# An antibody Fv against a PhiH1 repressor-like protein, mutation by mutation

Our target was a PhiH1 repressor-like protein from Halobacteria: MDESTTDASDEPAAETESENEAEQETDAEWMDPADKPILEFLQSEDAFEPSQLDEAGLCPGNFGAYRCRELTKYGLLNNPMTGVYEVSERGEQYLDGELDPSELEPDE

Our starting antibody Fv was: VH: QVQLVQSGAEVKKPGASVKVSCKASGYTFTNHYIHWVRQAPGQGLEWMGFINTKSGLTKYNEKFRGKATMTSDTSASTAYMELSSLRSDDTAVYYCARYDKLREVLLYWGQGTTVTVSS VL: DIVMTQSPSTLSASVGDRVTITCKASQDIDSTVAWYQQKPGKAPKLLISDASTLASGVPSRFSGSGSGTEFTLTISSLQPDDFATYFCQQADKSPMTFGQGTKLEIK

Modelled complex:
Amino acid sequence: MDESTTDASDEPAAETESENEAEQETDAEWMDPADKPILEFLQSEDAFEPSQLDEAGLCPGNFGAYRCRELTKYGLLNNPMTGVYEVSERGEQYLDGELDPSELEPDE
Amino acid sequence: QVQLVQSGAEVKKPGASVKVSCKASGYTFTNHYIHWVRQAPGQGLEWMGFINTKSGLTKYNEKFRGKATMTSDTSASTAYMELSSLRSDDTAVYYCARYDKLREVLLYWGQGTTVTVSS
Amino acid sequence: DIVMTQSPSTLSASVGDRVTITCKASQDIDSTVAWYQQKPGKAPKLLISDASTLASGVPSRFSGSGSGTEFTLTISSLQPDDFATYFCQQADKSPMTFGQGTKLEIK
Repeated sequence: MDESTTDASDEPAAETESENEAEQETDAEWMDPADKPILEFLQSEDAFEPSQLDEAGLCPGNFGAYRCRELTKYGLLNNPMTGVYEVSERGEQYLDGELDPSELEPDE
Repeated sequence: QVQLVQSGAEVKKPGASVKVSCKASGYTFTNHYIHWVRQAPGQGLEWMGFINTKSGLTKYNEKFRGKATMTSDTSASTAYMELSSLRSDDTAVYYCARYDKLREVLLYWGQGTTVTVSS
Repeated sequence: DIVMTQSPSTLSASVGDRVTITCKASQDIDSTVAWYQQKPGKAPKLLISDASTLASGVPSRFSGSGSGTEFTLTISSLQPDDFATYFCQQADKSPMTFGQGTKLEIK
């Protein structure tokens, strides 16, 4: 289930486009509102796994795992082994306000 | 061609420490994590943890937390693992390895460093 | 921790035999299993990744199968070079864990 839609086909009408821009809660269209909290949580030295997001009450483990894979595709997380994540240098730049995530493209 | 070359065998007494090195070549050292694996005599393999060679961030298998300390030197393209308060059951071959994300395996291995702890 | 249990622990076979080594995981790990060959004094060498994908340079007599909790490594016609110890490994959950090994000996 991929909720990332960098496809602009969902903005065919002005009212849809205006409403989306007025209601956007993220720093990029491909992002989910949970992404920034996930990145902030994983900056901790002892936080590496999506199950820890669930245990902290941040998001369900399956959804957290999905978002961690998406954040990795866009270069904001590193994936040192399956199911283990670390905030990347770009991820730190994003959290510091030094990187515009709307300019990122997924690495497939 | 990717190559990991480890330091030579060590013989230590109980209570001592040892630092094993793993020098990388054939790739950009800071672009990849280094993992450590041990193999006691006649035993299977045990994953010990990894180090982010650029930032120095580490994750340890809980079994080895407090026993092993992993570090790296980016200027030397070398990862290190130090074992403290050695006991006879720390006798093993210690491998460094580079994880391959595409295959999800430890693909490139050092030749191993035998650490023998005996009175 | 996920426990990987190999069977048998030791296997005696002759050149030309078909041999099968089994690995059971204590929980579902999908297909995230690797098989390694290790000869005395050497580092493990990758044979199979993702349960069934043959690594580059590995002879086609090696094959892997399975998913979920049961996995097999098969050598279709044993060669002299195949006498070694074999390990399965899961990387689905941290910590990575390995089977205890299967020593394949010449009969």

The site lay mostly on two target loops, Ser44 to Glu49 and Asn78 to Glu86. It offered nonpolar surface at Phe48, Pro80, Met81 and Val84, with acidic Glu49, Glu86 and Glu89 alongside. VH made most of the contacts.

All structures and binding effects here were predicted by a model, and none was measured. Numbering is sequential along each chain; antibody residues carry VH or VL, and the rest belong to the target. We compared each mutant with the parent, the best design up to that point, which changed only where I say so.

## VH Phe50Met/VL Asp92Glu

VH Phe50Met/VL Asp92Glu appeared to have little effect on predicted binding. VH Phe50 had rested against Pro80, Met81 and Val84, and methionine kept all but Met81. VL position 92 grazed Thr82 with either acid. Some packing was lost elsewhere, but a flexible hydrophobic side chain apparently could stand in for the ring.

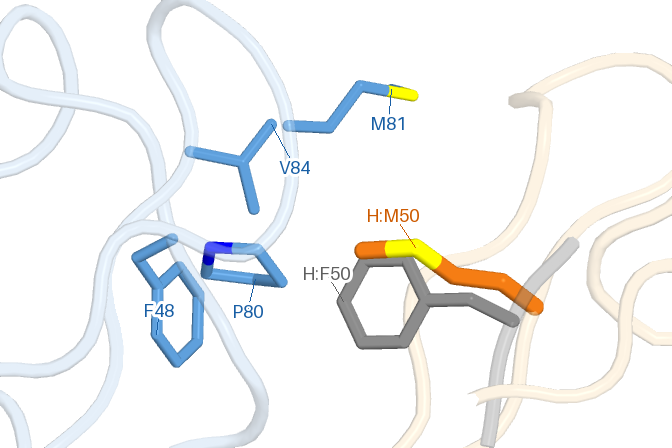
VH Phe50Met, with the old side chain gray, the new one orange, and target Phe48, Pro80, Met81 and Val84 blue. In every panel, a dashed line is a polar contact in that particular model; the text goes by what most predictions agree on, which may be fewer bonds.

## VH His35Gly/VH Phe50Tyr

Following VH His35Gly/VH Phe50Tyr, predicted binding was greatly reduced. VH His35 had hydrogen-bonded to the Pro80 backbone and touched Met81, and glycine has no side chain for either job. That was a plausible cause, but the mutant gave no reliable complex, and the added hydroxyl at VH position 50 could have contributed.

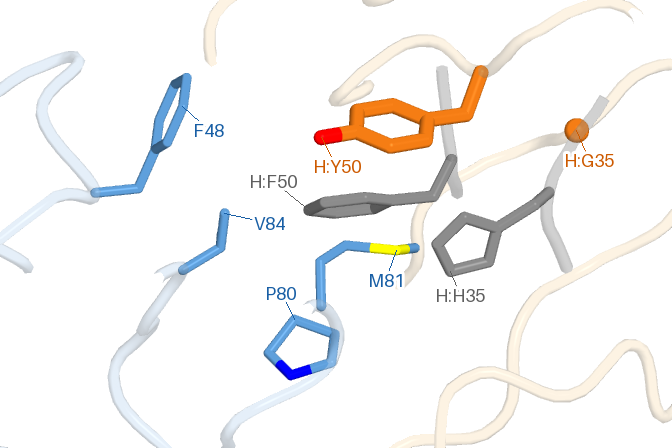
VH His35Gly/VH Phe50Tyr beside target Phe48, Pro80, Met81 and Val84.

## VH His35Trp/VH Tyr99Leu

The computed binding call for VH His35Trp/VH Tyr99Leu was a large loss. Both original residues had contacted Pro80 and Met81, and VH Tyr99 had also hydrogen-bonded to the side chain and backbone of Thr82. Without a trustworthy structure, I could only infer that tryptophan crowded this loop or that leucine left Thr82 less well paired.

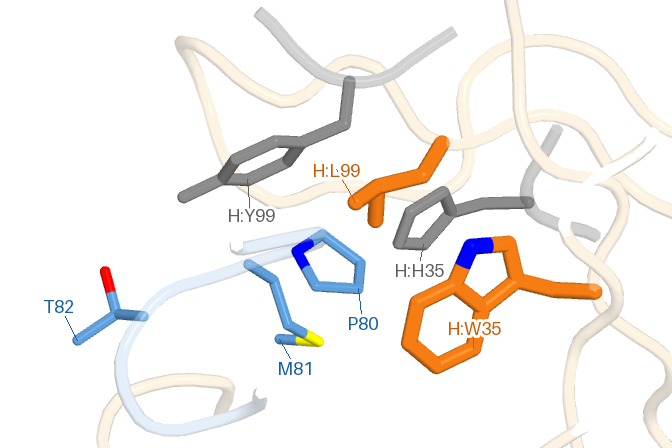
VH His35Trp/VH Tyr99Leu with target Pro80, Met81 and Thr82.

## VH Tyr33Met/VL Ala91Ser

Our model suggested that VH Tyr33Met/VL Ala91Ser hindered recognition of the target. VH Tyr33 had lain against Pro80 and hydrogen-bonded to Asn78 and Glu86, whereas VL Ala91 had only brushed Thr82. The new arrangement was uncertain. Methionine's lack of a hydroxyl may have mattered, as may the serine.

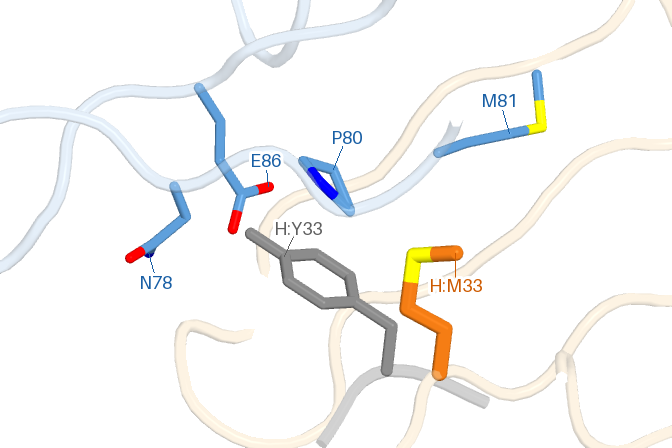
VH Tyr33Met near target Asn78, Pro80, Met81 and Glu86.

## VH Tyr33Gln/VH Lys59Arg

Relative to the parent, VH Tyr33Gln/VH Lys59Arg seemed to strongly disfavor complex formation in the model. VH Lys59 had stretched across Phe48 and Val84 to a salt bridge with Glu49. Arginine kept the charge in a broader group, while glutamine gave up the aromatic ring beside Pro80. No dependable structure emerged, and either change could have been responsible.

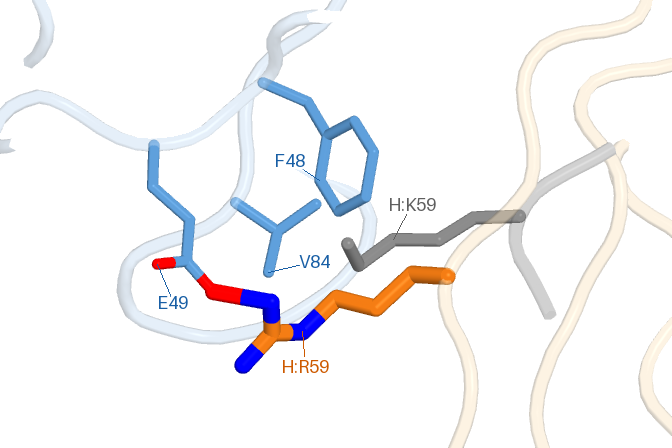
VH Lys59Arg with target Phe48, Glu49 and Val84.

## VH Asn52Leu

VH Asn52Leu appeared to severely impair predicted binding. Here we had a single mutation to interpret. The asparagine had hydrogen-bonded to Glu86, which a leucine side chain cannot do despite its similar size. The mutant could not be placed with confidence, but a nonpolar group probably suited that carboxylate poorly.

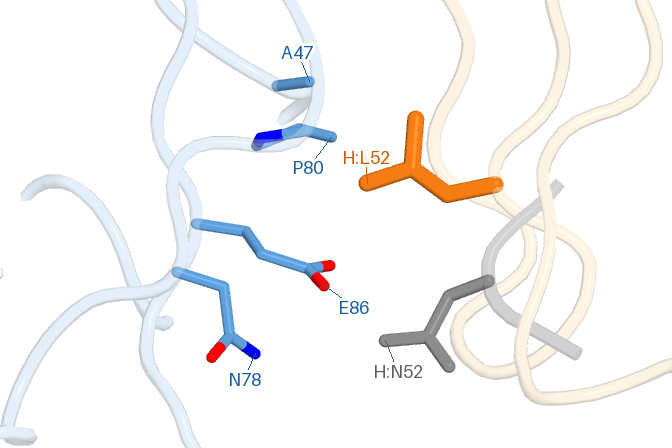
VH Asn52Leu among target Ala47, Asn78, Pro80 and Glu86.

## VL Asp92Pro

Following VL Asp92Pro, predicted binding was essentially unaltered. Aspartate had skimmed Thr82, and proline merely skimmed Met81 and Thr82. The antibody shifted, so that VH Lys101 gained a hydrogen bond to the Asn79 backbone and contact with Pro80, while some packing against Phe48, Asn78 and Met81 disappeared. Those changes may have cancelled out.

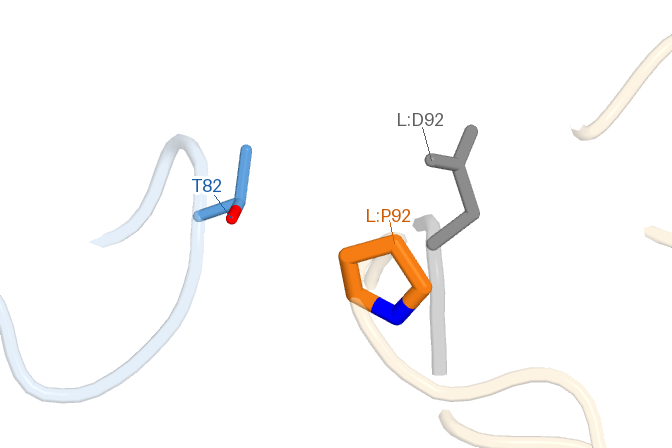
VL Asp92Pro near target Thr82, with the parent overlaid on the new pose.

## VH Tyr33Arg

The computed binding call for VH Tyr33Arg was a large loss. You might have expected arginine to pair with Glu86, but the model found no convincing complex. Positive charge apparently could not replace the tyrosine's ring against Pro80 and its hydrogen bonds to Asn78 and Glu86.

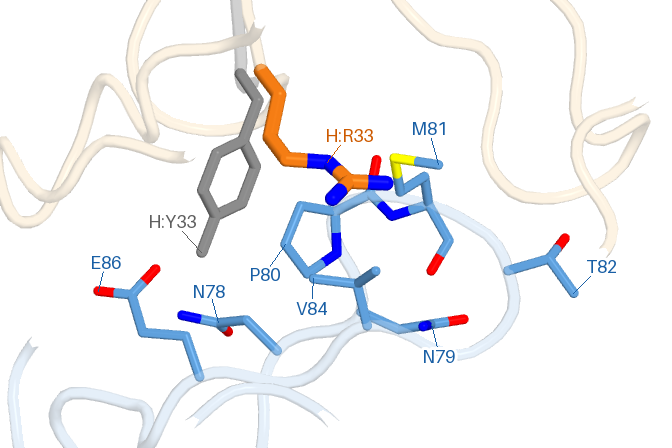
VH Tyr33Arg overlaid on the parent's pose, with target Asn78 through Thr82, Val84 and Glu86.

## VH Leu57Asn/VL Ser94Pro

Our model suggested that VH Leu57Asn/VL Ser94Pro enhanced recognition, and this mutant became the parent. VL Ser94 had hardly reached the target, whereas proline's compact ring settled against Phe48, Glu49, Gly83 and Val84. VH Asn57 gave up leucine's packing against Phe48 and Glu86.

The antibody also shifted, losing some contact with Asn78 and Met81 but gaining hydrogen bonds from VH Thr58 to Glu45 and from VH Lys59 to the Leu42 and Ser44 backbones. Proline's packing offered a plausible explanation, although neither mutation was tested alone.

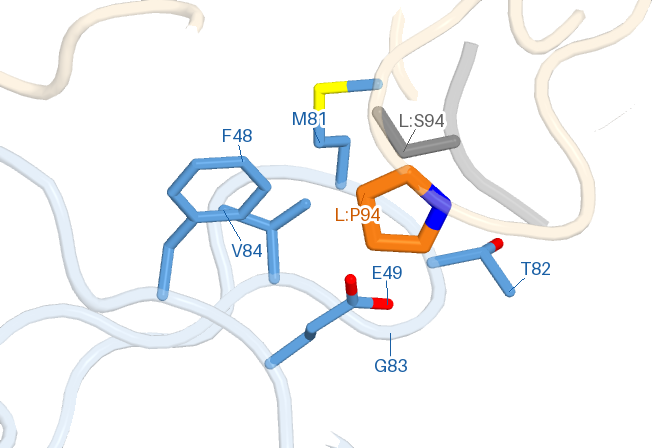
VL Ser94Pro with target Phe48, Glu49 and Met81 through Val84.

## VH Asn52Tyr/VL Pro94Tyr

Relative to the new parent, VH Asn52Tyr/VL Pro94Tyr was predicted to strongly disfavor complex formation. It replaced both the small amide bonded to Glu86 and the proline nestled against Gly83 and Val84. Bulky rings may have overfilled either spot, though there was no reliable structure to confirm it.

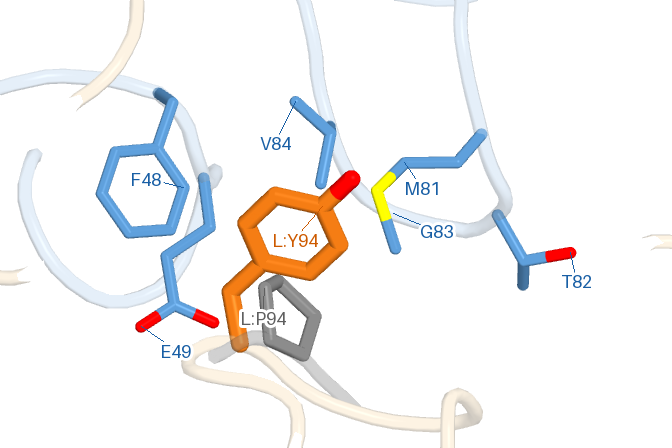
VL Pro94Tyr overlaid on the parent's pose, with target Phe48, Glu49 and Met81 through Val84.

## VH Tyr33Gly/VH Phe50Tyr

VH Tyr33Gly/VH Phe50Tyr appeared to leave predicted binding about the same. Glycine lost the contacts with Pro80 and Glu86, but VH Tyr50 lay against Pro80 and supplied its own hydrogen bond to Glu86. Packing around Met81 returned, while hydrogen bonds to Leu42, Ser44 and Glu45 went. My reading was that one tyrosine covered for the other, a backup the earlier VH Tyr33 mutants had lacked.

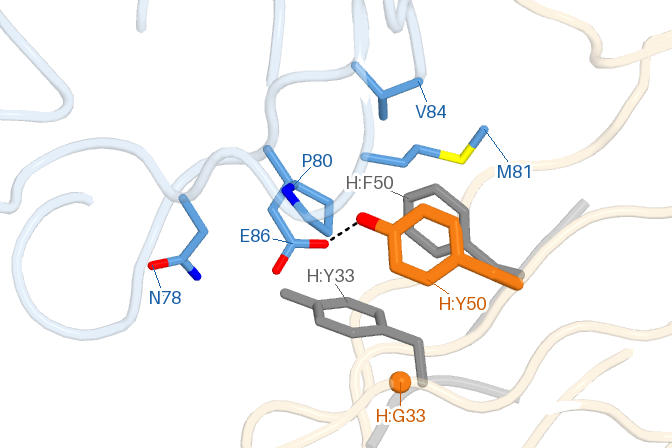
VH Tyr33Gly/VH Phe50Tyr with target Asn78, Pro80, Met81, Val84 and Glu86.

## VH Phe50Trp/VH Asn52Arg

Following VH Phe50Trp/VH Asn52Arg, modelled binding fell sharply. Phenylalanine had fitted against Pro80 and Val84, and asparagine against Glu86. Both replacements were larger, so crowding may have outweighed any attraction between arginine and Glu86. The geometry itself remained unresolved.

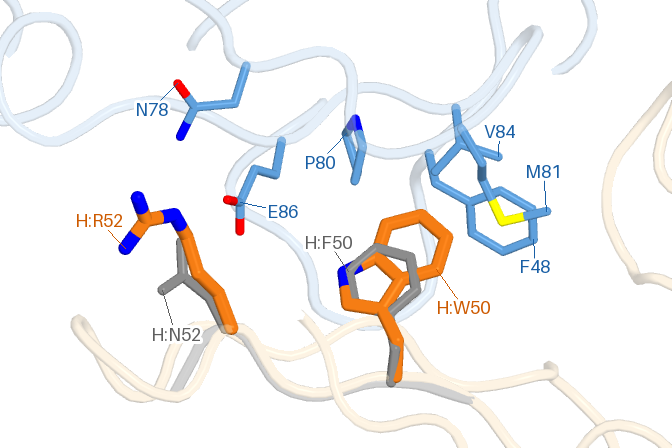
VH Phe50Trp/VH Asn52Arg overlaid on the parent's pose, with target Phe48, Asn78, Pro80, Met81, Val84 and Glu86.

## VH Asn57Lys/VL Val33Leu

The computed binding call for VH Asn57Lys/VL Val33Leu was a gain, and both mutations were carried forward. Where asparagine had made only glancing contact, lysine lay along Phe48 and Glu86 and hydrogen-bonded to the Ser44 backbone. Its long hydrocarbon stem and positive tip plausibly suited this aromatic and acidic patch.

As the antibody shifted, VH His35 and VH Trp47 regained Met81, though VH Thr58 let go of Glu45. VL position 33 had no stable target contact before or after, but I could not exclude an indirect contribution.

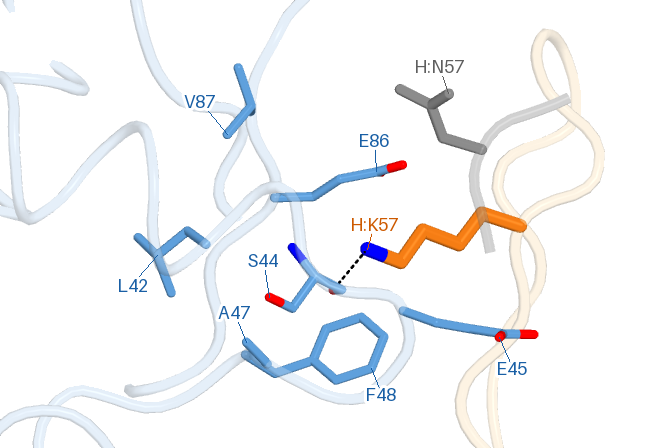
VH Asn57Lys among target Leu42, Ser44, Glu45, Ala47, Phe48, Glu86 and Val87.

## VL Ala91Gly

Our model suggested that VL Ala91Gly greatly enhanced recognition, making this mutant the parent. Alanine and glycine both just grazed Thr82, so the contacts did not explain the gain. Removing the methyl group might have relieved crowding or backbone strain in the third VL binding loop, but that was conjecture.

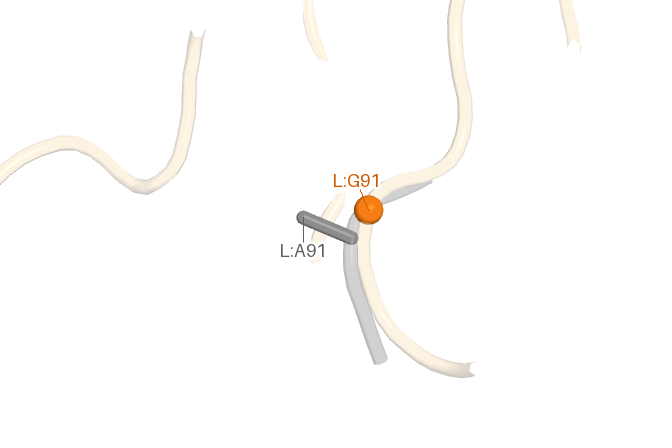
VL Ala91Gly, with no target residue close enough to be drawn.

## VL Asp92Ser/VL Pro94Arg

Relative to that parent, VL Asp92Ser/VL Pro94Arg seemed to strongly disfavor complex formation in the model. Serine lost a faint touch on Thr82. Arginine replaced proline's compact fit with a salt bridge to Glu49, packing against Met81 and Val84, and hydrogen bonds to the Thr82 and Gly83 backbones. Meanwhile, however, VH Tyr33 lost Asn78 and VH His35 lost its bond to Pro80. Attractive local contacts apparently came at a greater cost elsewhere.

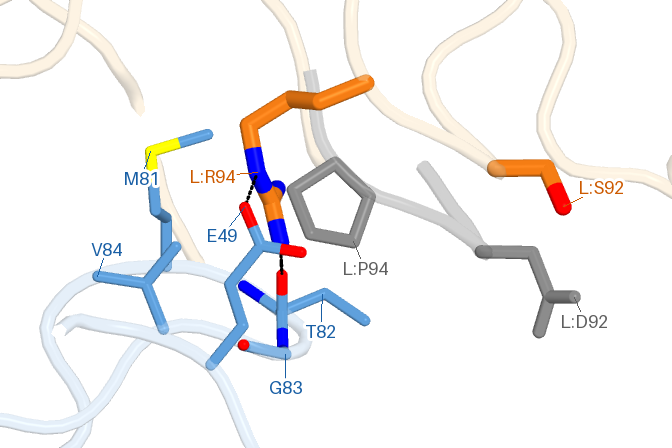
VL Asp92Ser/VL Pro94Arg with target Glu49 and Met81 through Val84.

## VH Asn52Lys/VL Pro94Ser

VH Asn52Lys/VL Pro94Ser appeared to severely impair predicted binding. Lysine exchanged asparagine's hydrogen bond to Glu86 for a salt bridge, while serine surrendered proline's packing and scarcely reached Glu49. Again, the bonds from VH Tyr33 to Asn78 and VH His35 to Pro80 disappeared. Matching charges seemingly did not make up for a poorer fit.

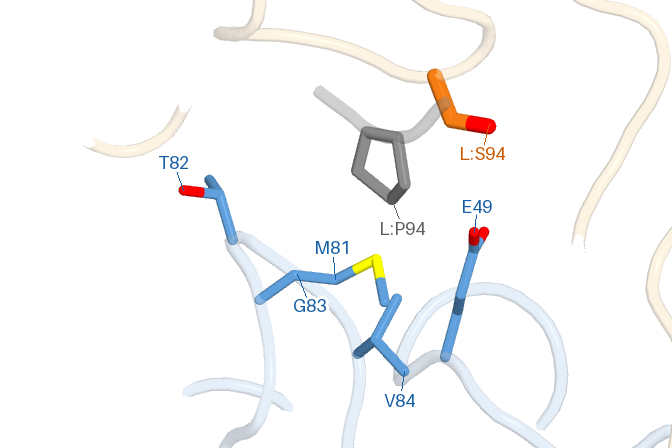
VL Pro94Ser beside target Glu49 and Met81 through Val84.

## VH Lys57Ile/VH Tyr99Leu

Following VH Lys57Ile/VH Tyr99Leu, predicted binding was much reduced. In the parent, lysine had hydrogen-bonded to the Leu42 and Ser44 backbones, and tyrosine to Thr82. Neither aliphatic side chain could make those bonds, which offered a likely reason, although the mutant yielded no credible complex to inspect.

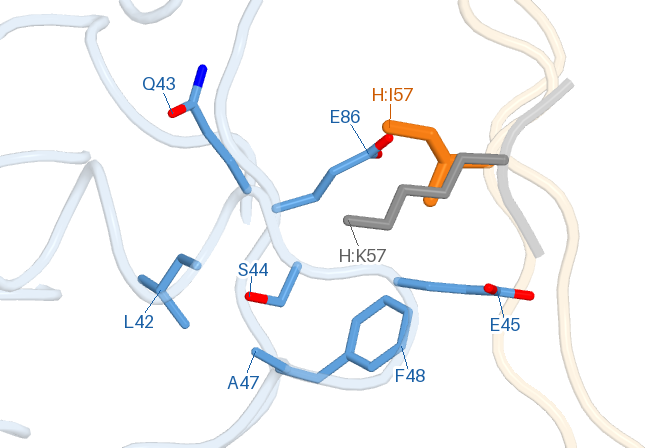
VH Lys57Ile overlaid on the parent's pose, with target Leu42 through Glu45, Ala47, Phe48 and Glu86.

## VH Lys59Val/VH Tyr99Arg

The computed binding call for VH Lys59Val/VH Tyr99Arg was a large loss. Valine still touched Phe48 but lost Val84 and the Glu49 salt bridge. Arginine bonded to the Pro80 backbone, which VH His35 released, and gave up tyrosine's packing and bonds to Thr82. New contacts from VH Glu104 to Met81 and Thr82 apparently did not compensate.

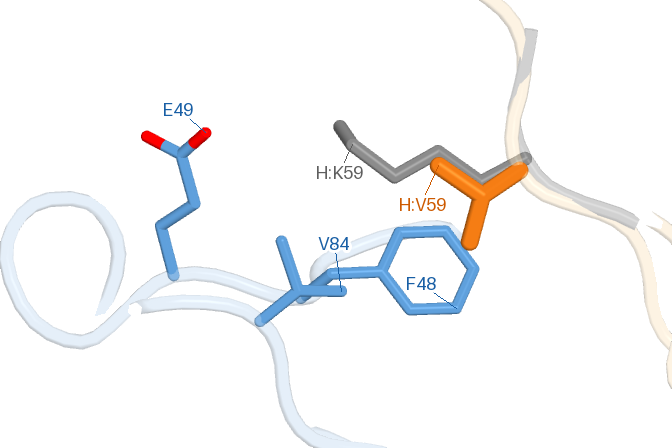
VH Lys59Val with target Phe48, Glu49 and Val84.

## VH Leu57Lys/VL Val33Leu/VL Ala91Gly/VL Ser94Pro

The best design overall carried VH Leu57Lys, reached by way of asparagine, together with VL Val33Leu/VL Ala91Gly/VL Ser94Pro. It was predicted to bind far better than the start. Its confidently modelled interface also included a hydrogen bond from VH Ser55 to Glu86 and a salt bridge from VH Arg65 to Asp46.

Its sequence was: VH: QVQLVQSGAEVKKPGASVKVSCKASGYTFTNHYIHWVRQAPGQGLEWMGFINTKSGKTKYNEKFRGKATMTSDTSASTAYMELSSLRSDDTAVYYCARYDKLREVLLYWGQGTTVTVSS VL: DIVMTQSPSTLSASVGDRVTITCKASQDIDSTLAWYQQKPGKAPKLLISDASTLASGVPSRFSGSGSGTEFTLTISSLQPDDFATYFCQQGDKPPMTFGQGTKLEIK

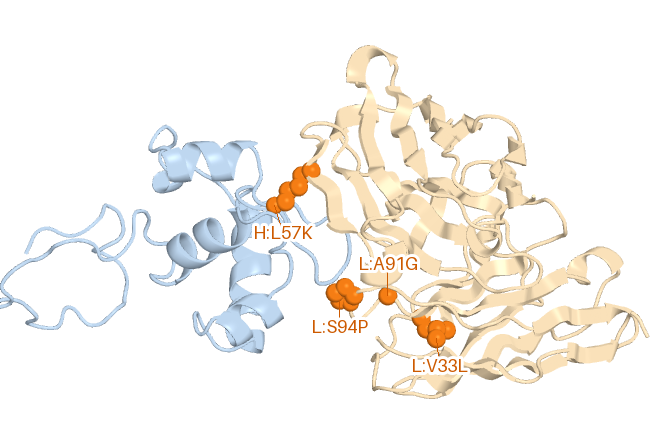
The whole final complex, with the target pale blue, the antibody pale orange and side chains that differ from the start as orange spheres.

So what did this target want? Around Pro80, Met81 and Thr82, the predictions favored rings that could both pack and hydrogen-bond: VH Tyr33, VH His35 and VH Tyr99, supported by a hydrophobic residue at VH position 50. At Glu86 they favored neutral donors, namely the small VH Asn52 and a tyrosine at VH position 33 or, alternatively, 50.

Along the stretch from Leu42 to Glu49, they favored long, positive lysines at VH positions 57 and 59. In VL they favored compact residues, proline at 94 and glycine at 91, while position 92 tolerated glutamate or proline. Of the retained mutations, only the glycine had its benefit shown in isolation.

The predictions argued against leucine or larger residues at VH position 52, against bulky replacements for VL Pro94, and against stripping the rings around Pro80 without a substitute. They also warned against new salt bridges that came at the expense of the existing hydrogen bonds to Asn78 and the Pro80 backbone.